# Substitutions in a nanobody designed against YgiN

The starting design was a 123-residue nanobody modelled against the quinol monooxygenase YgiN. It sat on a largely helical patch, touching it through CDR2, CDR3 and nearby framework residues.

Target sequence: MSEIIEWVLEMDVRDGQGDNVQPLLEEMVQAAEADEPRTLHCEFYMSDDRRTCTVLERYADNAAVMAHFAQFGGRFADRFTELFMPVRLTVYGPATAAVMSVLAGYGGVRLDRVAGFHR

Starting design: DVQLVESGGGLVQPGGSLRLSCAASGFTFSSYNLGWFRQAPGKEREFIGAITAEGDHTFYAVSVKGRFTISRDNSKNTLYLQMNSLRPEDTAVYYCAATSTGKTVFSDRYDYWGQGTLVTVSS

Numbering is sequential along each chain and follows no antibody scheme. In the binder's CDR2, Asp56, His57 and Phe59 lay along the target helix spanning Ser101 to Tyr106. CDR3 residues Thr104 to Ser107 reached from the end of that helix to the target's Thr81, Met85 and Pro86. From the framework, Val62 rested on target Glu82, and Lys65 formed a salt bridge with target Asp78.

All structures and binding effects described here were computed, and none was measured at the bench. Every substitution was made in the binder, and each variant was built on and compared with the best design so far.

## Histidine 57 to glutamine

His57 in CDR2 lay against the target's Ser101 and Val102. With glutamine there, the binder was predicted to grip more loosely than the starting design. The variant had no reliable pose, so lost packing from the ring is only a possible explanation.

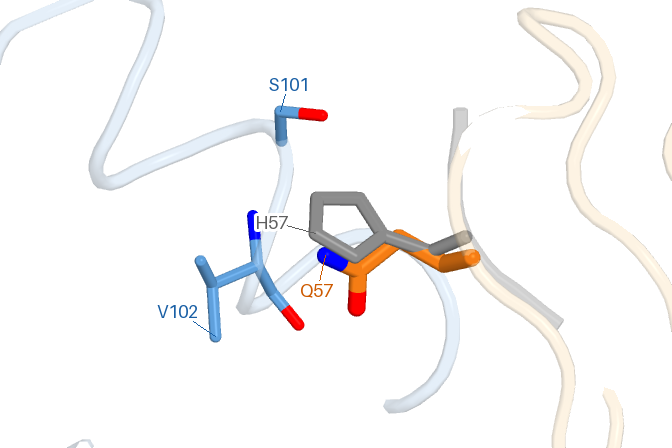
Histidine 57 to glutamine, with the old side chain in gray, the new one in orange and target Ser101 and Val102 in blue. In every panel, a dashed line is a polar contact in that particular model; the text goes by what most predictions agree on, which may be fewer bonds.

## Asparagine 33 to valine

Asn33 in CDR1 only grazed the target's Ala104. Predicted affinity for the valine variant went down. Its placement on the target was uncertain, and so faint an original contact does not explain the loss.

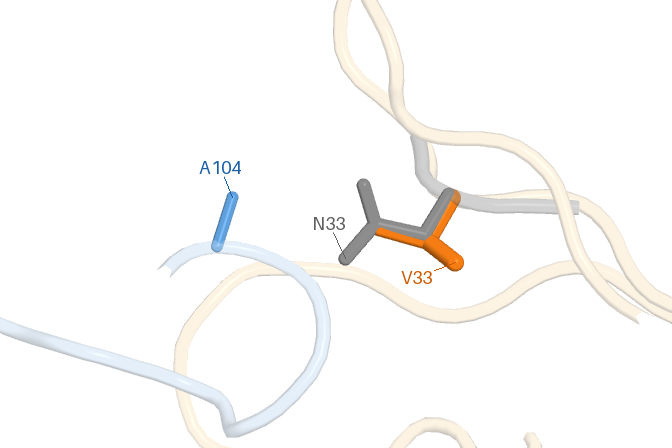
Asparagine 33 to valine near target Ala104, with the variant laid onto the earlier design's pose.

## Valine 105 to leucine

Val105 in CDR3 rested on the target's Gly105, and their backbones were hydrogen bonded. Introducing leucine decreased the computed affinity. No dependable pose emerged, but a longer side chain may fit poorly where the two backbones come so close.

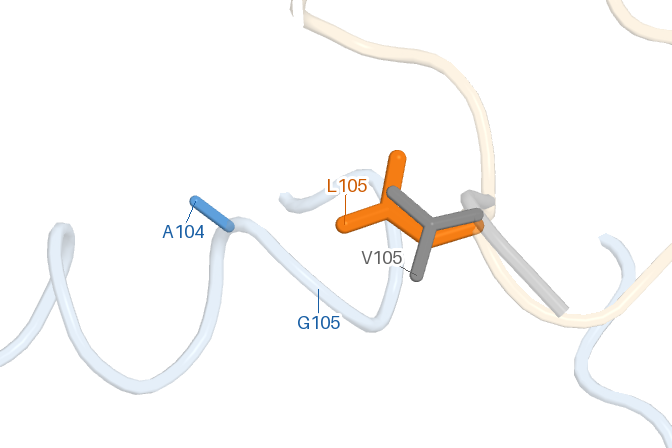
Valine 105 to leucine beside target Ala104 and Gly105.

## Aspartate 56 to glycine

Asp56 in CDR2 made a hydrogen bond to the target's Ser101. With glycine in its place, predicted binding went up, and the substitution was carried forward. Gly56 had no steady contact with the target, but the binder's Thr52 now pressed against target Ala104. Glycine allows backbone angles that other residues disfavor, which may have let the loop settle closer.

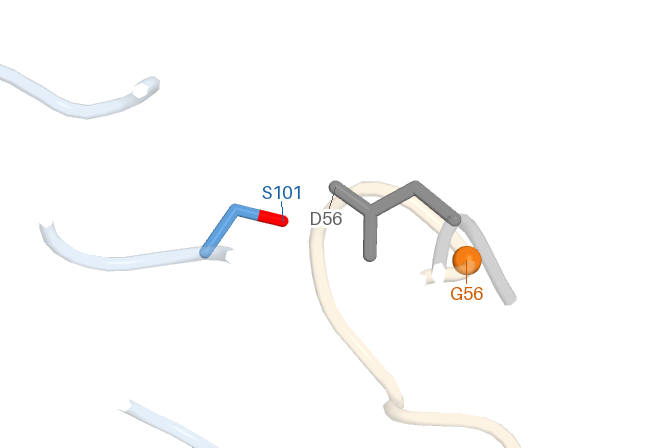
Aspartate 56 to glycine beside target Ser101.

## Phenylalanine 59 to tyrosine

Phe59 in CDR2 covered the target's Gly105 and Tyr106. Once it became tyrosine, the modelled grip was looser than that of the best design so far. The ring stayed on Gly105 but left Tyr106, although the binder's His57 gained a hydrogen bond to target Ser101. Making room for the hydroxyl may have shifted the ring.

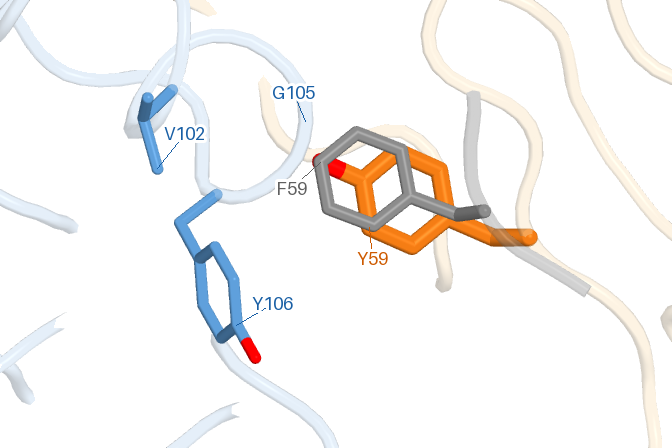
Phenylalanine 59 to tyrosine with target Val102, Gly105 and Tyr106.

## Glycine 55 to lysine

Gly55 in CDR2 brushed the target's Ser101. Predicted affinity for the lysine variant fell sharply, and it could not be placed with confidence. The turn may need glycine's flexibility, or may lack room for a long, charged side chain.

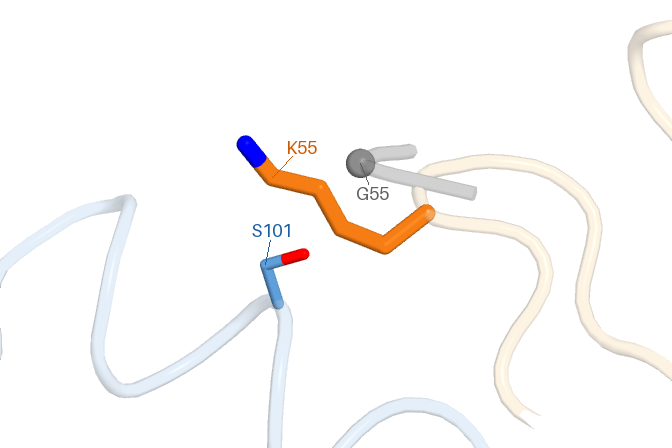
Glycine 55 to lysine near target Ser101.

## Phenylalanine 106 to asparagine

Phe106 in CDR3 nestled among the target's Thr81, Pro86, Gly105 and Tyr106. Introducing asparagine greatly decreased the predicted affinity and left the pose uncertain. A small polar amide probably could not replace a ring against this largely nonpolar surface.

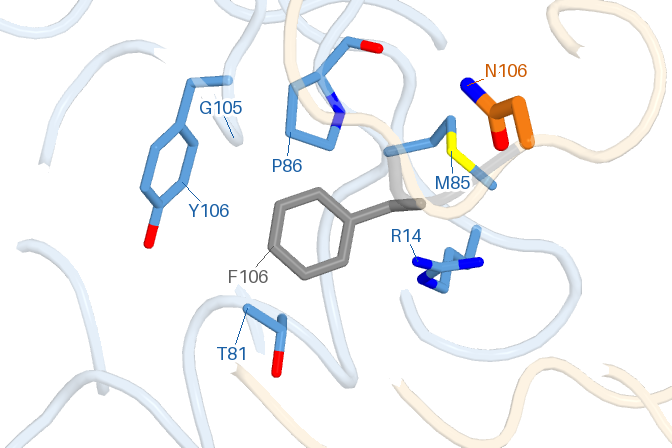
Phenylalanine 106 to asparagine, overlaid on the earlier design's pose among target Thr81, Pro86, Gly105 and Tyr106.

## Threonine 104 to valine

Thr104 in CDR3 touched the target's Pro86 and hydrogen bonded to the backbone of target Gly105. With valine, computed binding dropped steeply, and no reliable pose remained. Valine has nearly the same shape but carries a methyl in place of the hydroxyl, which suggests that the hydrogen bond mattered.

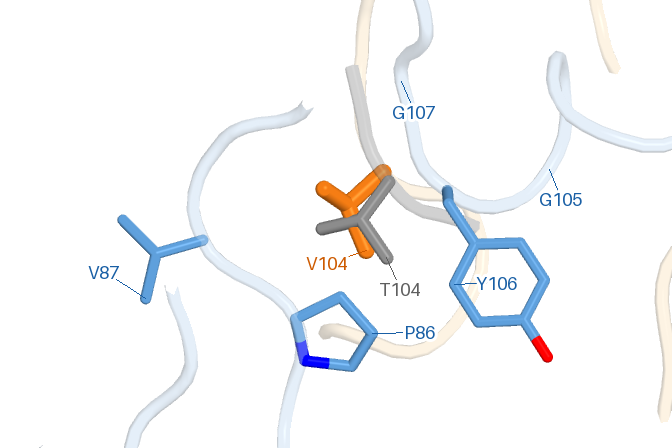
Threonine 104 to valine with target Pro86, Gly105 and Tyr106.

## Serine 107 to threonine

Ser107 in CDR3 leaned on the target's Met85. With threonine there, the binder was predicted to hold more tightly, and the substitution was kept alongside Gly56. Thr107 only skimmed Met85, and the binder's Val62 left target Glu82, but the backbone of binder Phe106 gained a hydrogen bond to target Arg14. The branched side chain may have steadied the loop in a shape suited to that bond.

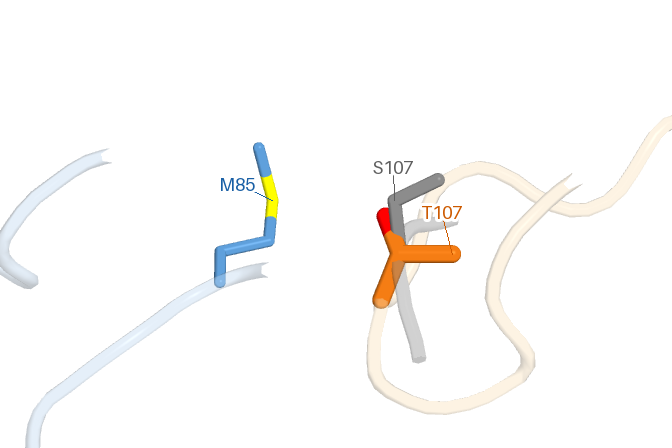
Serine 107 to threonine beside target Met85.

## Asparagine 33 to methionine

The binder's Asn33 still made only glancing contact with target Ala104. Predicted affinity for the methionine variant was far lower, and its pose was unresolved. Since valine had also lost ground, the polar amide may help organize the binder's own loops, though the target contacts do not show this.

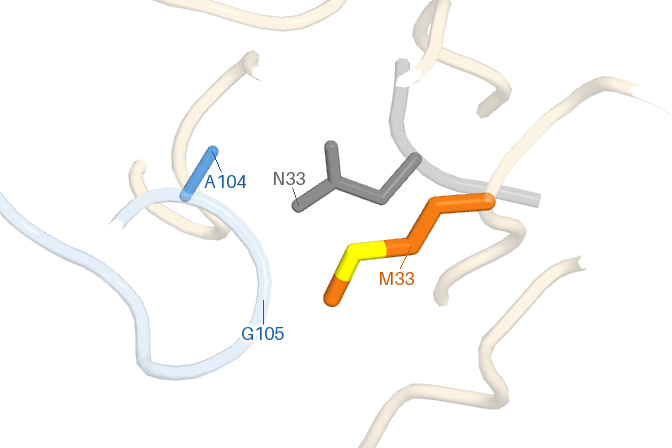
Asparagine 33 to methionine near target Ala104 and Gly105.

## Phenylalanine 106 to leucine

The binder's Phe106 now combined its backbone bond to target Arg14 with packing against target Thr81, Pro86, Gly105 and Tyr106. Introducing leucine greatly reduced the modelled affinity. Leucine kept these contacts except the one with Gly105. Hydrophobicity alone seemed insufficient, perhaps because the broad, flat ring filled the site better.

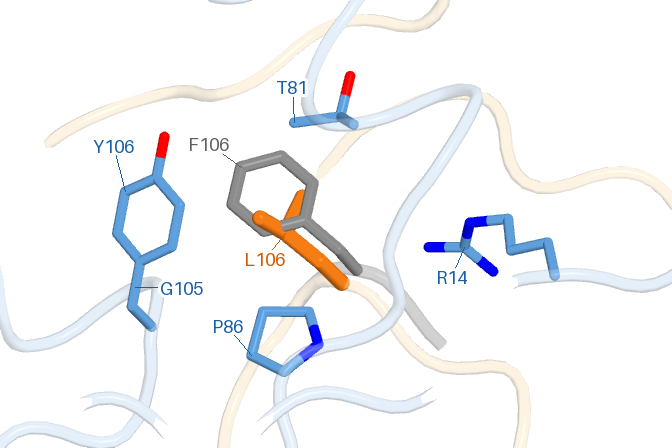
Phenylalanine 106 to leucine among target Arg14, Thr81, Pro86, Gly105 and Tyr106.

## Threonine 104 to methionine

The binder's Thr104 lay against target Pro86 and Tyr106 while bonding to the backbone of target Gly105. With methionine, predicted binding went far down, and the complex had no trustworthy arrangement. Like valine, methionine lacks a hydroxyl, which again pointed to the hydrogen bond.

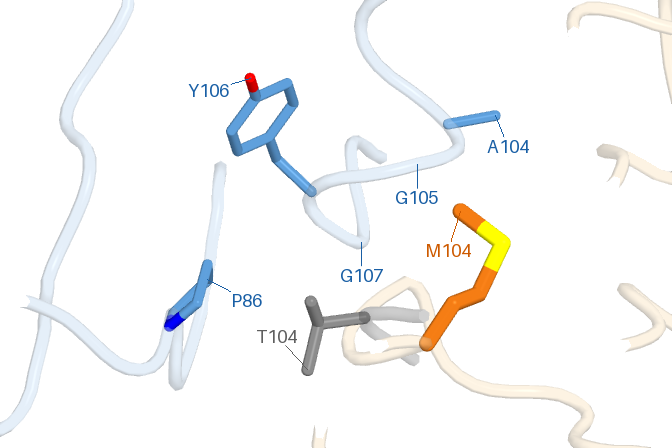
Threonine 104 to methionine, superimposed on the earlier design's pose near target Pro86, Gly105 and Tyr106.

## Threonine 52 to valine

Thr52 in CDR2 rested against the target's Ala104. Once it became valine, the binder was predicted to grip far more tightly, and this variant became the best design so far. Val52 contacted both Ser101 and Ala104 of the target, while the binder's His57 gained packing and a backbone hydrogen bond with Ser101. A methyl probably suited the nonpolar alanine better than a hydroxyl, which is costly to bury without a partner. The same exchange had been harmful at binder position 104, where threonine did have a hydrogen bond to the target.

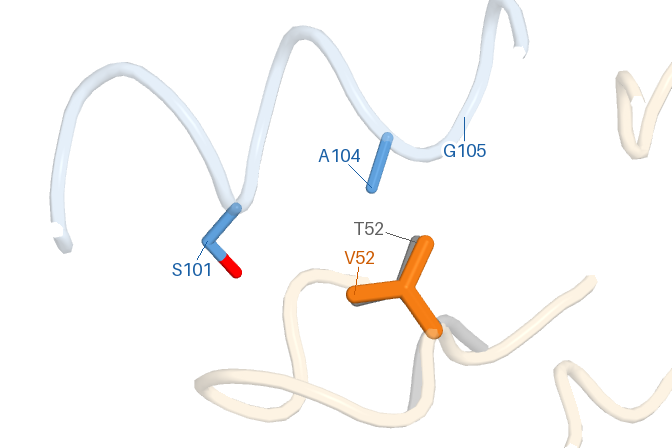
Threonine 52 to valine with target Ser101, Ala104 and Gly105.

## Phenylalanine 106 to leucine, with Val52 present

In the design carrying Val52, the binder's Phe106 had the same target partners as before. Predicted affinity for the leucine variant went down again, though less steeply. Contact with target Gly105 was once more lost while the rest remained. Firmer CDR2 packing may have cushioned the loss.

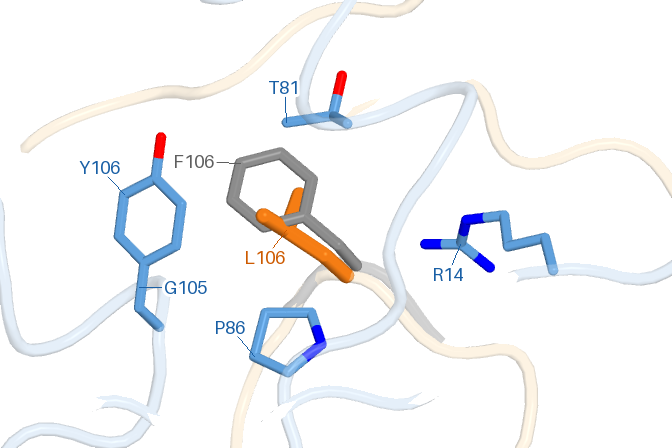
Phenylalanine 106 to leucine in the Val52 design, with target Arg14, Thr81, Pro86, Gly105 and Tyr106.

## Lysine 103 to asparagine

Lys103 in CDR3 lightly touched the target's Ala104 and Gly107. Introducing asparagine cut the computed affinity severely and left no convincing pose. Such slight contacts do not account for the drop, though an effect on loop shape is possible.

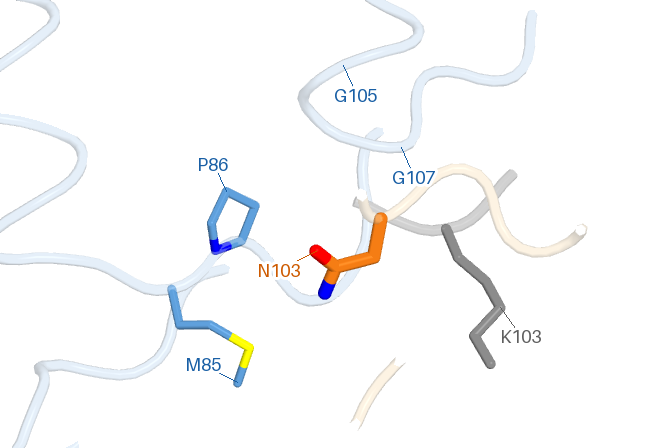
Lysine 103 to asparagine, laid onto the earlier design's pose near target Met85, Pro86, Gly105 and Gly107.

## Glycine 102 to aspartate

Gly102 in CDR3 just reached the target's Gly107 and Val109. With aspartate, predicted binding fell a long way. Asp102 kept only the faint contact with Gly107. A charge near nonpolar Val109 or strain in the loop could be responsible, but the contacts do not settle it.

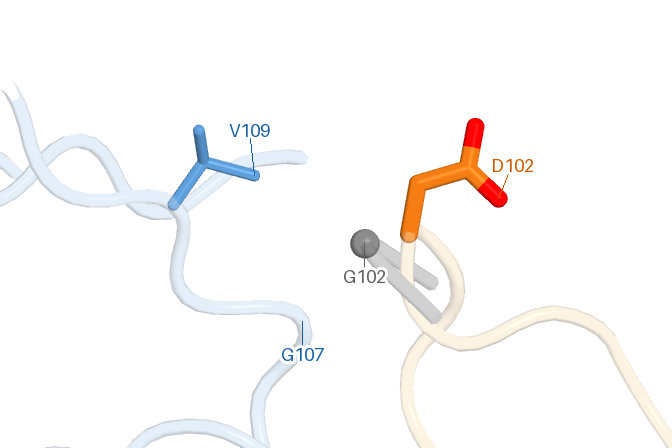
Glycine 102 to aspartate beside target Gly107 and Val109.

## Phenylalanine 106 to tryptophan

The binder's Phe106 remained among target Thr81, Pro86, Gly105 and Tyr106, with its backbone bonded to target Arg14. With tryptophan there, the expected grip was looser. Trp106 lost both the Arg14 bond and the Gly105 contact, suggesting that the larger ring displaced the backbone. Taken with asparagine and leucine, this implied a site closely matched to phenylalanine.

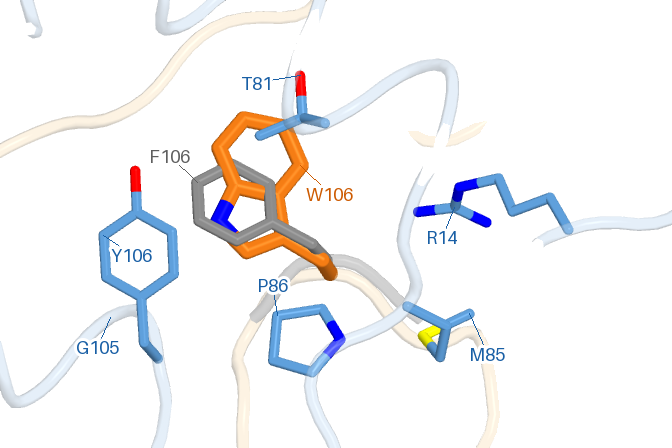
Phenylalanine 106 to tryptophan among target Arg14, Thr81, Pro86, Gly105 and Tyr106.

## Histidine 57 to serine

The binder's His57 lay on target Ser101 and Val102, and its backbone bonded to Ser101. Predicted affinity for the serine variant stayed about the same, and histidine was retained. Ser57 kept the Ser101 contacts and added a hydrogen bond there, but it lost Val102, and the binder's Phe59 came away from target Tyr106. The new bond may have offset the lost packing, a trade that the longer glutamine perhaps could not make in the starting design.

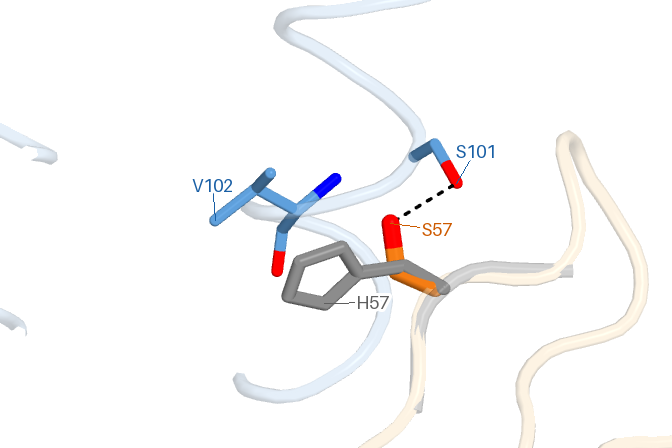
Histidine 57 to serine beside target Ser101 and Val102.

## The final design

The best design overall combined aspartate 56 to glycine, serine 107 to threonine and threonine 52 to valine. It was predicted to bind far better than the starting design, and its interface was modelled with confidence.

Final design: DVQLVESGGGLVQPGGSLRLSCAASGFTFSSYNLGWFRQAPGKEREFIGAIVAEGGHTFYAVSVKGRFTISRDNSKNTLYLQMNSLRPEDTAVYYCAATSTGKTVFTDRYDYWGQGTLVTVSS

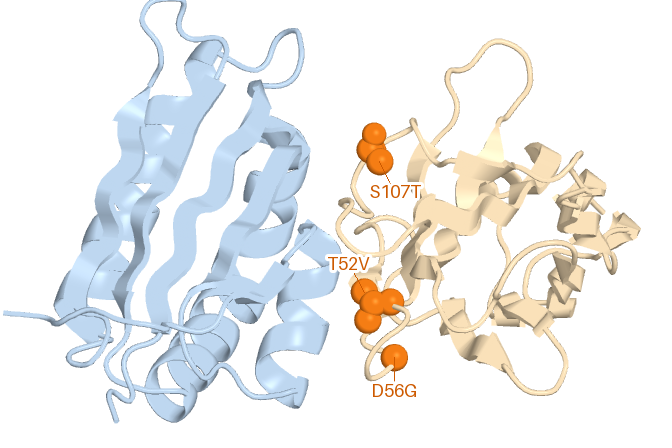
The final complex, with the target in pale blue, the binder in pale orange and the side chains that differ from the start as orange spheres.

## What YgiN wants from a binder

The predictions favored a binder that held the target's Ser101 to Tyr106 helix with both CDR2 and CDR3. In CDR3, they favored a hydroxyl at position 104 to bond with the backbone of target Gly105, a compact valine at 105 where the backbones paired, and phenylalanine at 106 against target Thr81, Pro86, Gly105 and Tyr106. Threonine was preferred to serine at binder position 107, apparently for its effect on the loop.

In CDR2, they favored a small nonpolar side chain at 52 against target Ala104, glycines at 55 and 56, and phenylalanine at 59 over target Val102, Gly105 and Tyr106. Binder position 57 accepted histidine or serine beside target Ser101. The final interface also included a backbone bond from binder Glu54 to that serine, and contacts from framework Val62 and Lys65 to target Asp78, although these binder positions were never varied.

The predictions argued against resizing the binder's Phe106, removing the hydroxyl of Thr104, lengthening Val105, adding a hydroxyl to Phe59 or putting glutamine at 57. They also favored leaving the binder's Asn33, Gly55, Gly102 and Lys103 alone, since every replacement tried there lowered computed affinity even though those residues hardly met the target.